Side-chain replacements in a minibinder against a DUF3768 protein

The target was a DUF3768 domain-containing protein from Gammaproteobacteria.

Target sequence: MNEIATLNDAVRQSLVNLEVKNSLALINCRFEIVMTANLQNTIENKVGLLKAVAEFNHFNEQNDPYGEHDCFRFKFEDEWIIAKFDYYAPDIAYSGKIPVLSSITKVSLKINSTGQSKPTSW

Starting binder: MTPLRIISQEEYFELLAANLRYAYEAGTFDRVKERYIDRERDDPEMLAEFQAVFAEIEREEAA

Predicted complex (target, then binder):
Amino acid sequence: MNEIATLNDAVRQSLVNLEVKNSLALINCRFEIVMTANLQNTIENKVGLLKAVAEFNHFNEQNDPYGEHDCFRFKFEDEWIIAKFDYYAPDIAYSGKIPVLSSITKVSLKINSTGQSKPTSW
Amino acid sequence: MTPLRIISQEEYFELLAANLRYAYEAGTFDRVKERYIDRERDDPEMLAEFQAVFAEIEREEAA
């Protein structure tokens, strides 16, 4: 598994797992998780949404071509959810199109809704 | 449970724009833009919003 994917999975899992959250605190990197207010106000089972984000594992070559686990979509309570990772990497060090883990100083997970219904099973 | 911050839709795009401006200053704008387009390929409405942000930044940096 890609080292970035391992980090991103841990960030998601920290939403519901204290041991994972504590392990992230040992990494010299800042973590930010945000959700849009319109999504929060639309979703009835907010805890269930965060658990679904934390537990998502349907990555494949079609929806995750770079193996980073950095963007995924799923349906929850008739809403299409999108979860995306962004990185701050002041040293521009990439291995192909994937940033080098040691150059990342901040990771931001952004959770929003999309108006697009679909897509393939992800 | 990790604390999460609730933001407006306006702030959501402001954060996106801030990240892209950072990428521009770092010399990685084209690569980051390509990745954002790839990630949104199945959401034409969101991709249109991203294109507007890209254009705004490109215009700002040309001035």
């Amino acid at each position: 598994m890609n080292e970035i994917a391992t980090l991103n999975d841990a960030v998601r899992q920290s939403l519901v797992n204290l041991e994972v959250k504590n392990s992230l605190a040992l990494i010299n990197c800042r973590f930010e998780i945000v959700m849009t207010a319109n999504l929060q106000n639309t979703i009835e089972n907010k805890v269930g949404l965060l658990k679904a984000v934390a537990e998502f594992n349907h990555f494949n070559e079609q929806n995750d071509p770079y193996g980073e686990h950095d963007c995924f979509r799923f349906k929850f309570e008739d809403e299409w959810i999108i979860a995306k990772f962004d990185y701050y990497a002041p040293d521009i060090a990439y291995s192909g199109k994937i940033p080098v883990l040691s150059s990342i100083t901040k990771v931001s997970l952004k959770i929003n809704s999309t108006g697009q219904s679909k897509p393939t099973s992800w | 449970m990790t604390p999460l911050r609730i933001i407006s839709q306006e702030e959501y795009f402001e954060l996106l724009a801030a990240n892209l401006r950072y990428a521009y200053e770092a010399g990685t704008f084209d690569r980051v833009k390509e990745r954002y387009i790839d990630r949104e390929r199945d959401d034409p409405e969101m991709l249109a919003e991203f294109q507007a942000v890209f254009a705004e930044i490109e215009r700002e940096e040309a001035a």

Every structure and binding outcome here came from prediction, not measurement.

The first mutant carried I7L and D42S, and its computed binding was weaker than that of the starting baseline. Binder I7 had rested on target V34 and T36 and made backbone hydrogen bonds to M35 and A37. Beta-branched isoleucine may suit that strand better than leucine, but the mutant had no reliable pose to confirm this.

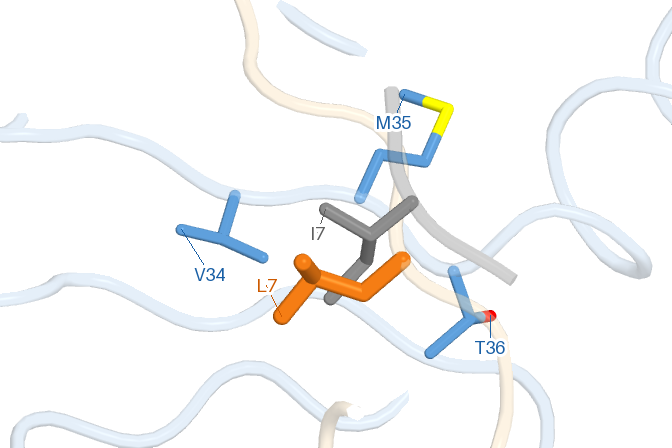
I7L beside target V34, M35 and T36, with the old side chain gray, the new one orange and target residues blue. Only one of the repeated predictions is pictured each time, with dashes for its possible hydrogen bonds; the text follows the consensus of the predictions, so the two can differ.

With Y22I and R35K, predicted affinity held. Binder K35 lost arginine's contact with target Y66 but kept the salt bridges to E68 and D70, suggesting that either positive side chain could serve. Binder position 22 traded target A89 for Y88.

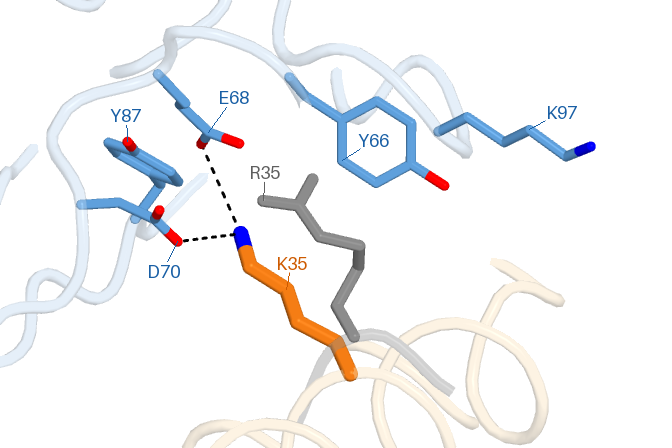
R35K beside target Y66, E68 and D70.

For P3Y, I6N and R39I, the affinity prediction roughly matched the baseline. Binder N6 still reached target A37 and Q40. In a shifted pose, binder I39 lay against target C71 and I82, so nonpolar contact may have offset arginine's lost salt bridges to D70 and D86.

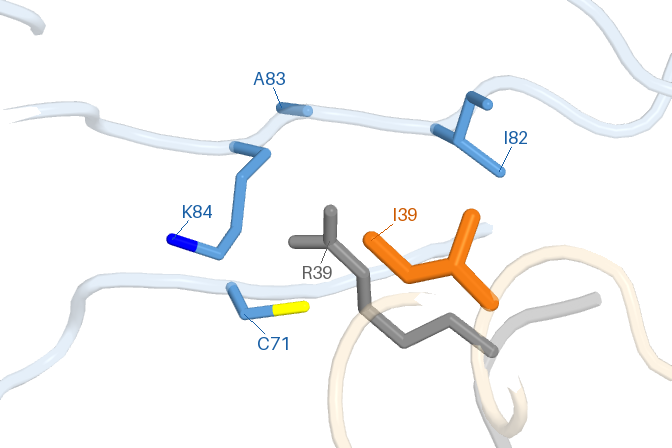
R39I near target C71 and I82, with the old binder overlaid on the new pose.

I7F with E34Q was predicted to reduce affinity sharply against the baseline. Binder E34 had lacked a steady partner, so the likelier cause was an aromatic ring crowding target V34 and T36, although the mutant's placement was uncertain.

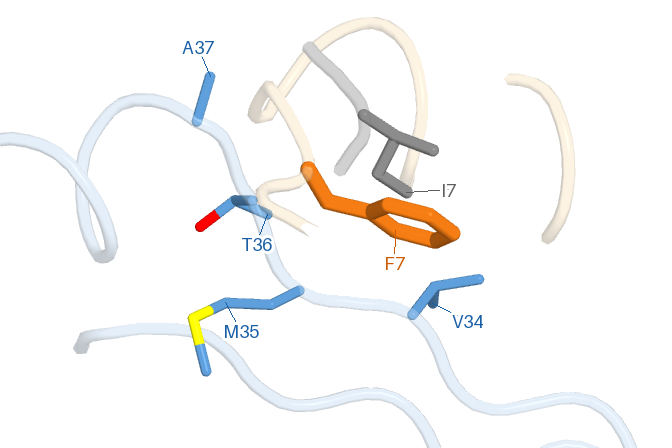
I7F, overlaid on the earlier pose, near target V34 and T36.

On the next prediction, I6V with Y12W made binding weaker, and no dependable complex emerged. Binder Y12 had fitted against target T36, K110 and N112 and hydrogen-bonded to K84. Tryptophan may have been too large there, though valine also shortened a contacting side chain.

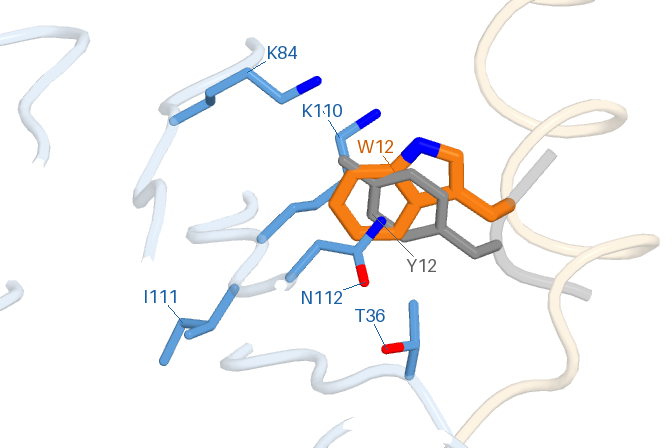
Y12W among target T36, K84, K110 and N112.

The expectation for Y12F, L15D and Y22R was essentially unchanged binding. Binder F12 kept contact with target K110 without bonding to K84, and binder R22 lost tyrosine's hold on target A89. Binder D15 gained a salt bridge to target K110 and a hydrogen bond to Y88, but sat near the like-charged D86. Gains and losses may have cancelled.

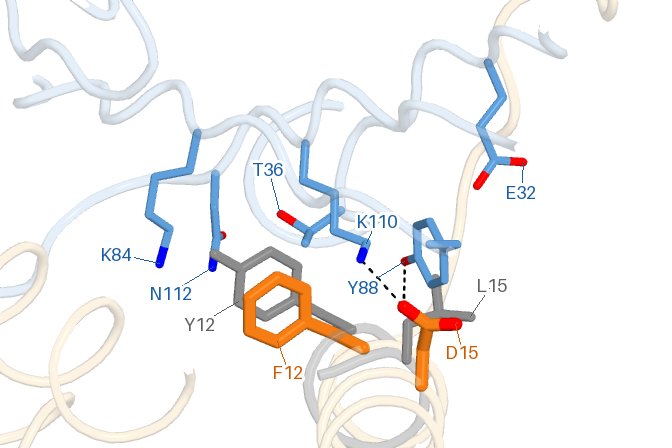
Y12F and L15D near target K84, Y88 and K110.

Computed binding for Y12N, E40H and M46R was far weaker. The mutant, which could not be placed reliably, lacked both the ring at binder position 12 and the glutamate that had paired with target R73 and K84. Either loss could have mattered.

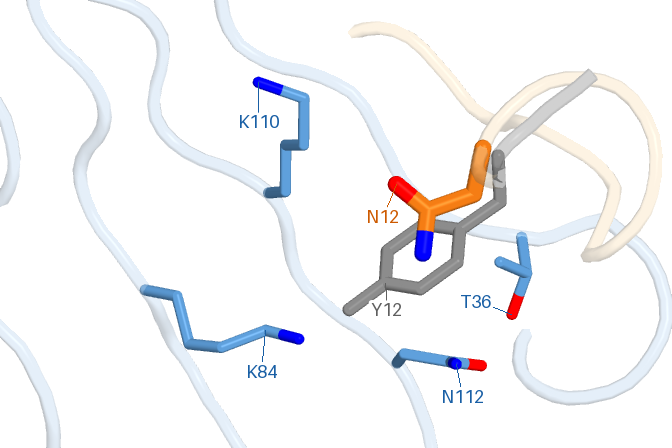
Y12N, overlaid on the earlier pose, near target T36, K110 and N112.

As a result of N19H, V32Q and R39L, predicted affinity rose greatly, and this mutant became the baseline. Where asparagine had only grazed the surface, binder H19 hydrogen-bonded to target D86 and leaned on Y88. Binder Q32 added a hydrogen bond to target K84. Binder L39 gave up arginine's salt bridges and settled against target C71, I82 and K84, a plausible home for leucine because lysine's stem is also nonpolar. The pose shifted too, and no single replacement could take the credit.

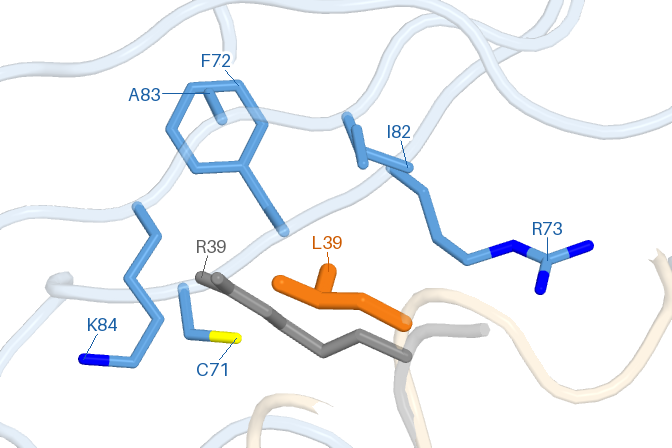
R39L near target C71, I82 and K84, with the old binder overlaid on the new pose.

For R5Y and R35D, the affinity prediction showed a steep decline from the baseline, with no trustworthy pose. The binder's arginines had formed salt bridges with target E32 and D70, respectively. Aspartate at position 35 would probably repel its former partner.

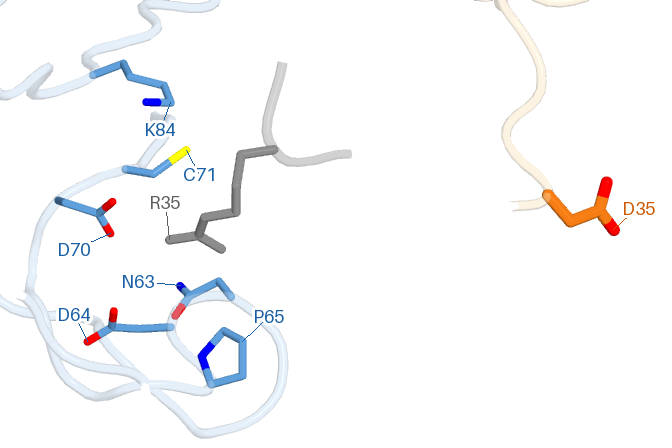
R35D, overlaid on the earlier pose, near target N63, D70 and C71.

I6K with L39M was predicted to cut affinity severely. Lysine brought a charge to the position beside target A37 and Q40, while flexible methionine may have fitted target C71 and I82 less snugly than leaucine's branched chain. Without a credible complex, the cause stayed open.

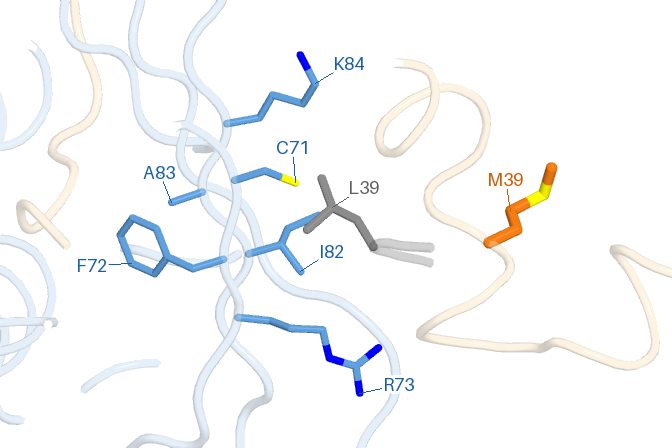
L39M, overlaid on the earlier pose, near target C71, I82 and K84.

As modelled, L4M, I7Y and D42Q made binding much weaker and left the pose unresolved. Another ring at binder position 7 may have disturbed the strand pairing, but the mutant also altered the well-packed L4 and removed the charge that had paired with target R73.

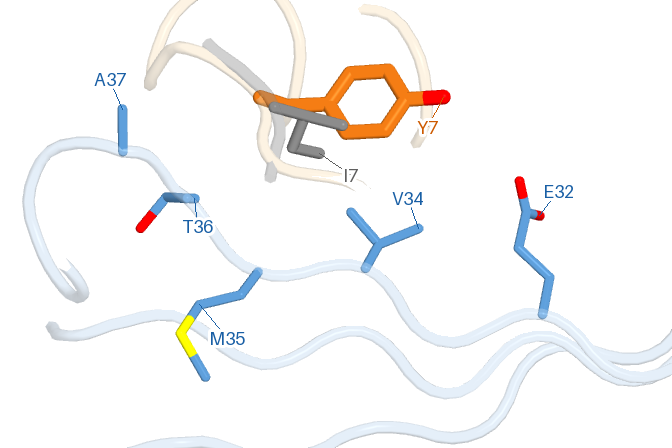
I7Y beside target V34, M35, T36 and A37.

M1R with L4A was expected to weaken binding greatly. Binder M1 had touched target L15 and V16, and binder L4 had nestled among target I33, V34, M35 and L50. Alanine probably left that hydrophobic patch underfilled, though no firm structure showed it.

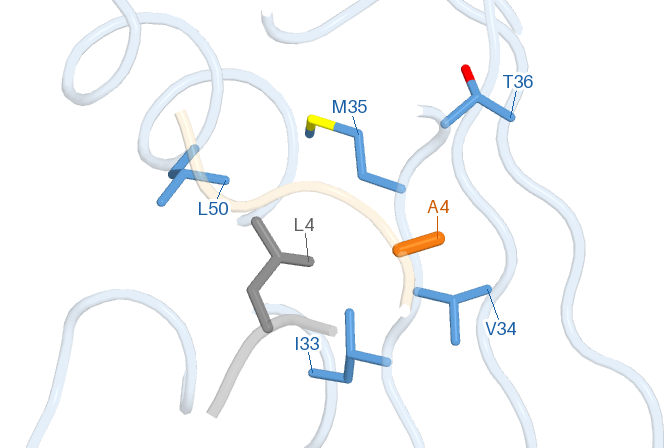
L4A, overlaid on the earlier pose, near target I33, M35 and L50.

The computation for Y36K and D42E gave weaker binding. Binder K36 formed a salt bridge with target D86 but lost tyrosine's contact with K84, and binder H19 no longer hydrogen-bonded to that aspartate. Binder E42 lost the salt bridge to target R73 despite keeping its charge, suggesting that length mattered.

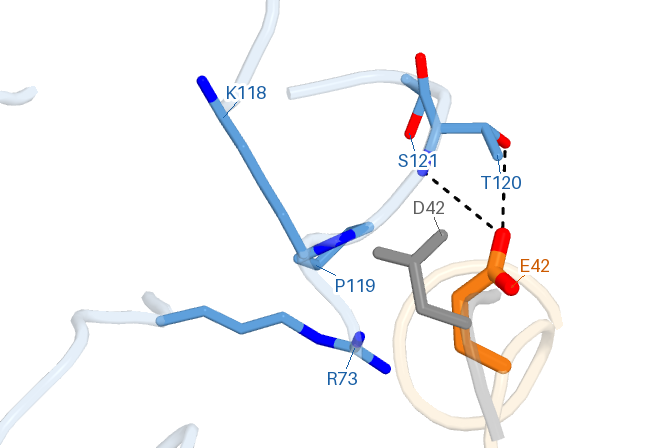
D42E near target R73 and T120.

With R35N and L39Y, predicted affinity decreased. The short, neutral binder N35 only brushed target D70, where arginine had made a salt bridge. Binder Y39 still met target C71 but no longer I82 or K84, and binder Q32 lost its hydrogen bond to that lysine.

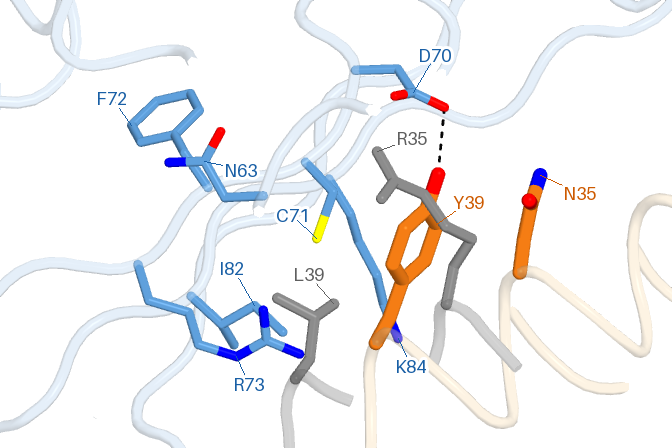
L39Y and R35N near target D70, C71, I82 and K84.

For R5I, H19Y and E40M, the affinity prediction stayed near the baseline, which was kept. Binder I5 lost the salt bridge to target E32 but preserved the backbone bonds to I33 and M35, arguably that position's main job. Binder Y19 covered target D86 through Y88, and binder M40 found target I82.

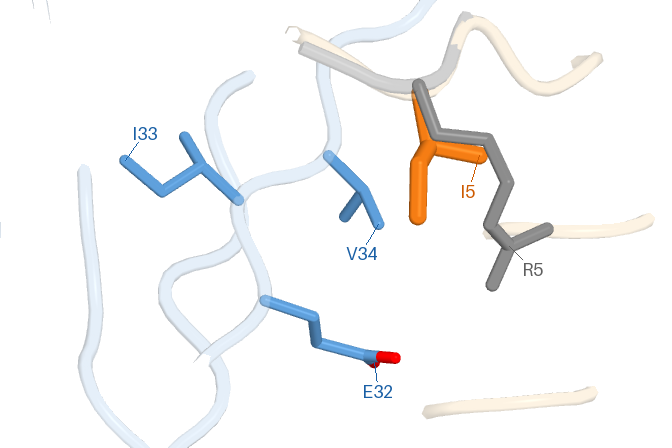
R5I beside target E32, I33 and V34.

I6E, I7L and R31Y were predicted to lower affinity far below the baseline. Binder R31 had lain against target Y66 and hydrogen-bonded to the K97 backbone. With both strand isoleucines also replaced and the pose in doubt, the effects could not be separated.

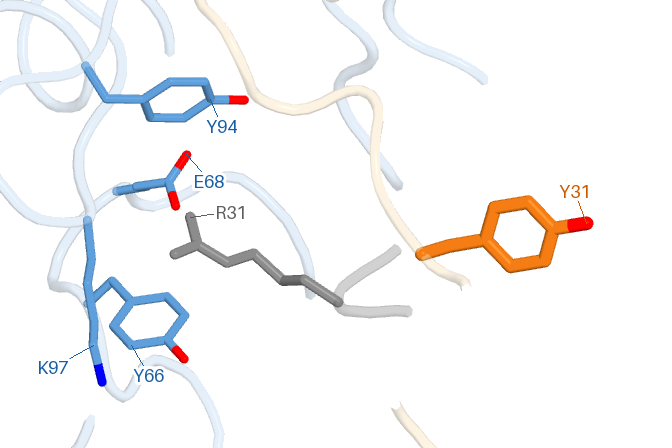
R31Y, overlaid on the earlier pose, near target Y66, E68 and K97.

On the next prediction, P3G with L16G made binding much stronger, and this mutant became the baseline. Neither glycine made much contact, but binder Y12 and L15 gained hydrogen bonds from their backbones to target K110 and Y88, respectively, and binder A18 met target Y88. Removing leucine may have let the helix settle closer, although P3G could also have contributed.

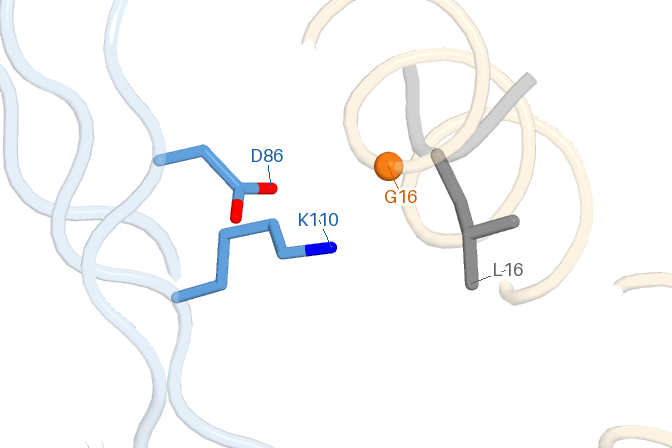
L16G near target D86 and K110.

G16Y, R31L and R41F were expected to weaken binding drastically, and gave no convincing pose. Tyrosine put bulk back near target D86 and K110, leucine could not keep the salt bridge to target E68, and phenylalanine could not supply arginine's hydrogen bond to target T120.

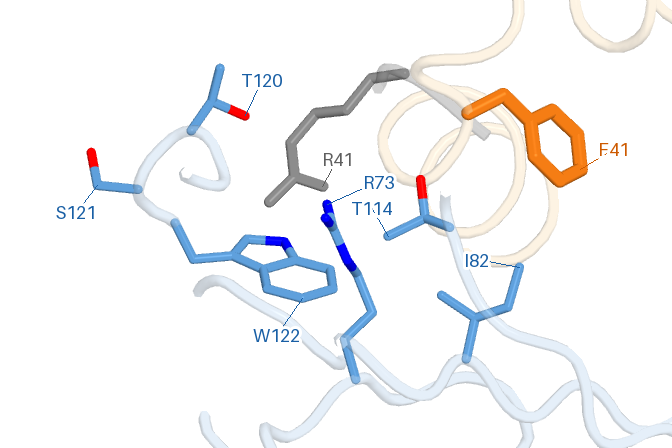
R41F, overlaid on the earlier pose, near target R73, T120 and W122.

The best design overall carried P3G, L16G, N19H, V32Q and R39L. It had a confidently modelled interface and was predicted to bind far better than the start.

Final binder: MTGLRIISQEEYFELGAAHLRYAYEAGTFDRQKERYIDLERDDPEMLAEFQAVFAEIEREEAA

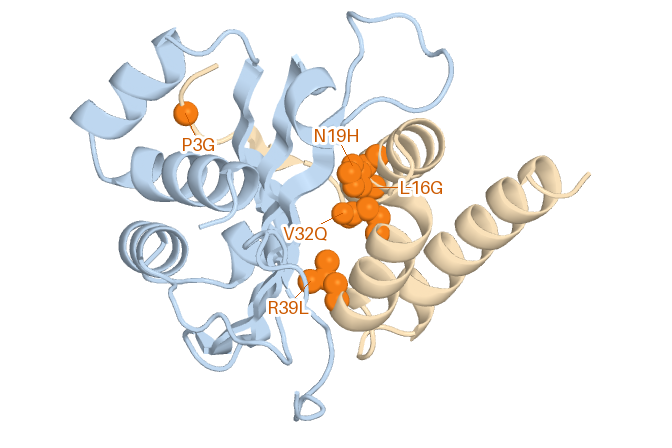
The whole final complex, with the target pale blue, the binder pale orange and side chains that differ from the start as orange spheres.

The predictions favored a binder strand paired with target I33 through A37, with leucine at binder position 4 and isoleucine at 7. Along the first helix they favored tyrosine or phenylalanine at 12, glycine at 16 (tested together with glycine at 3), and histidine or tyrosine at 19 against target D86 and Y88. On the second helix they favored a branched nonpolar residue at 39 against target C71 and I82, supported by binder Q32 and Y36. Around these sat complementary charges: binder R31 with target E68, a positive residue at 35 with target D70, and binder D42 with target R73.

They disfavored binders with alanine at 4, a charge at 6, leucine or a ring at 7, tryptophan or asparagine at 12, bulk at 16, methionine or tyrosine at 39, or no positive charge at 31 or 35. Every mutant combined replacements, so each single-position preference remained an inference.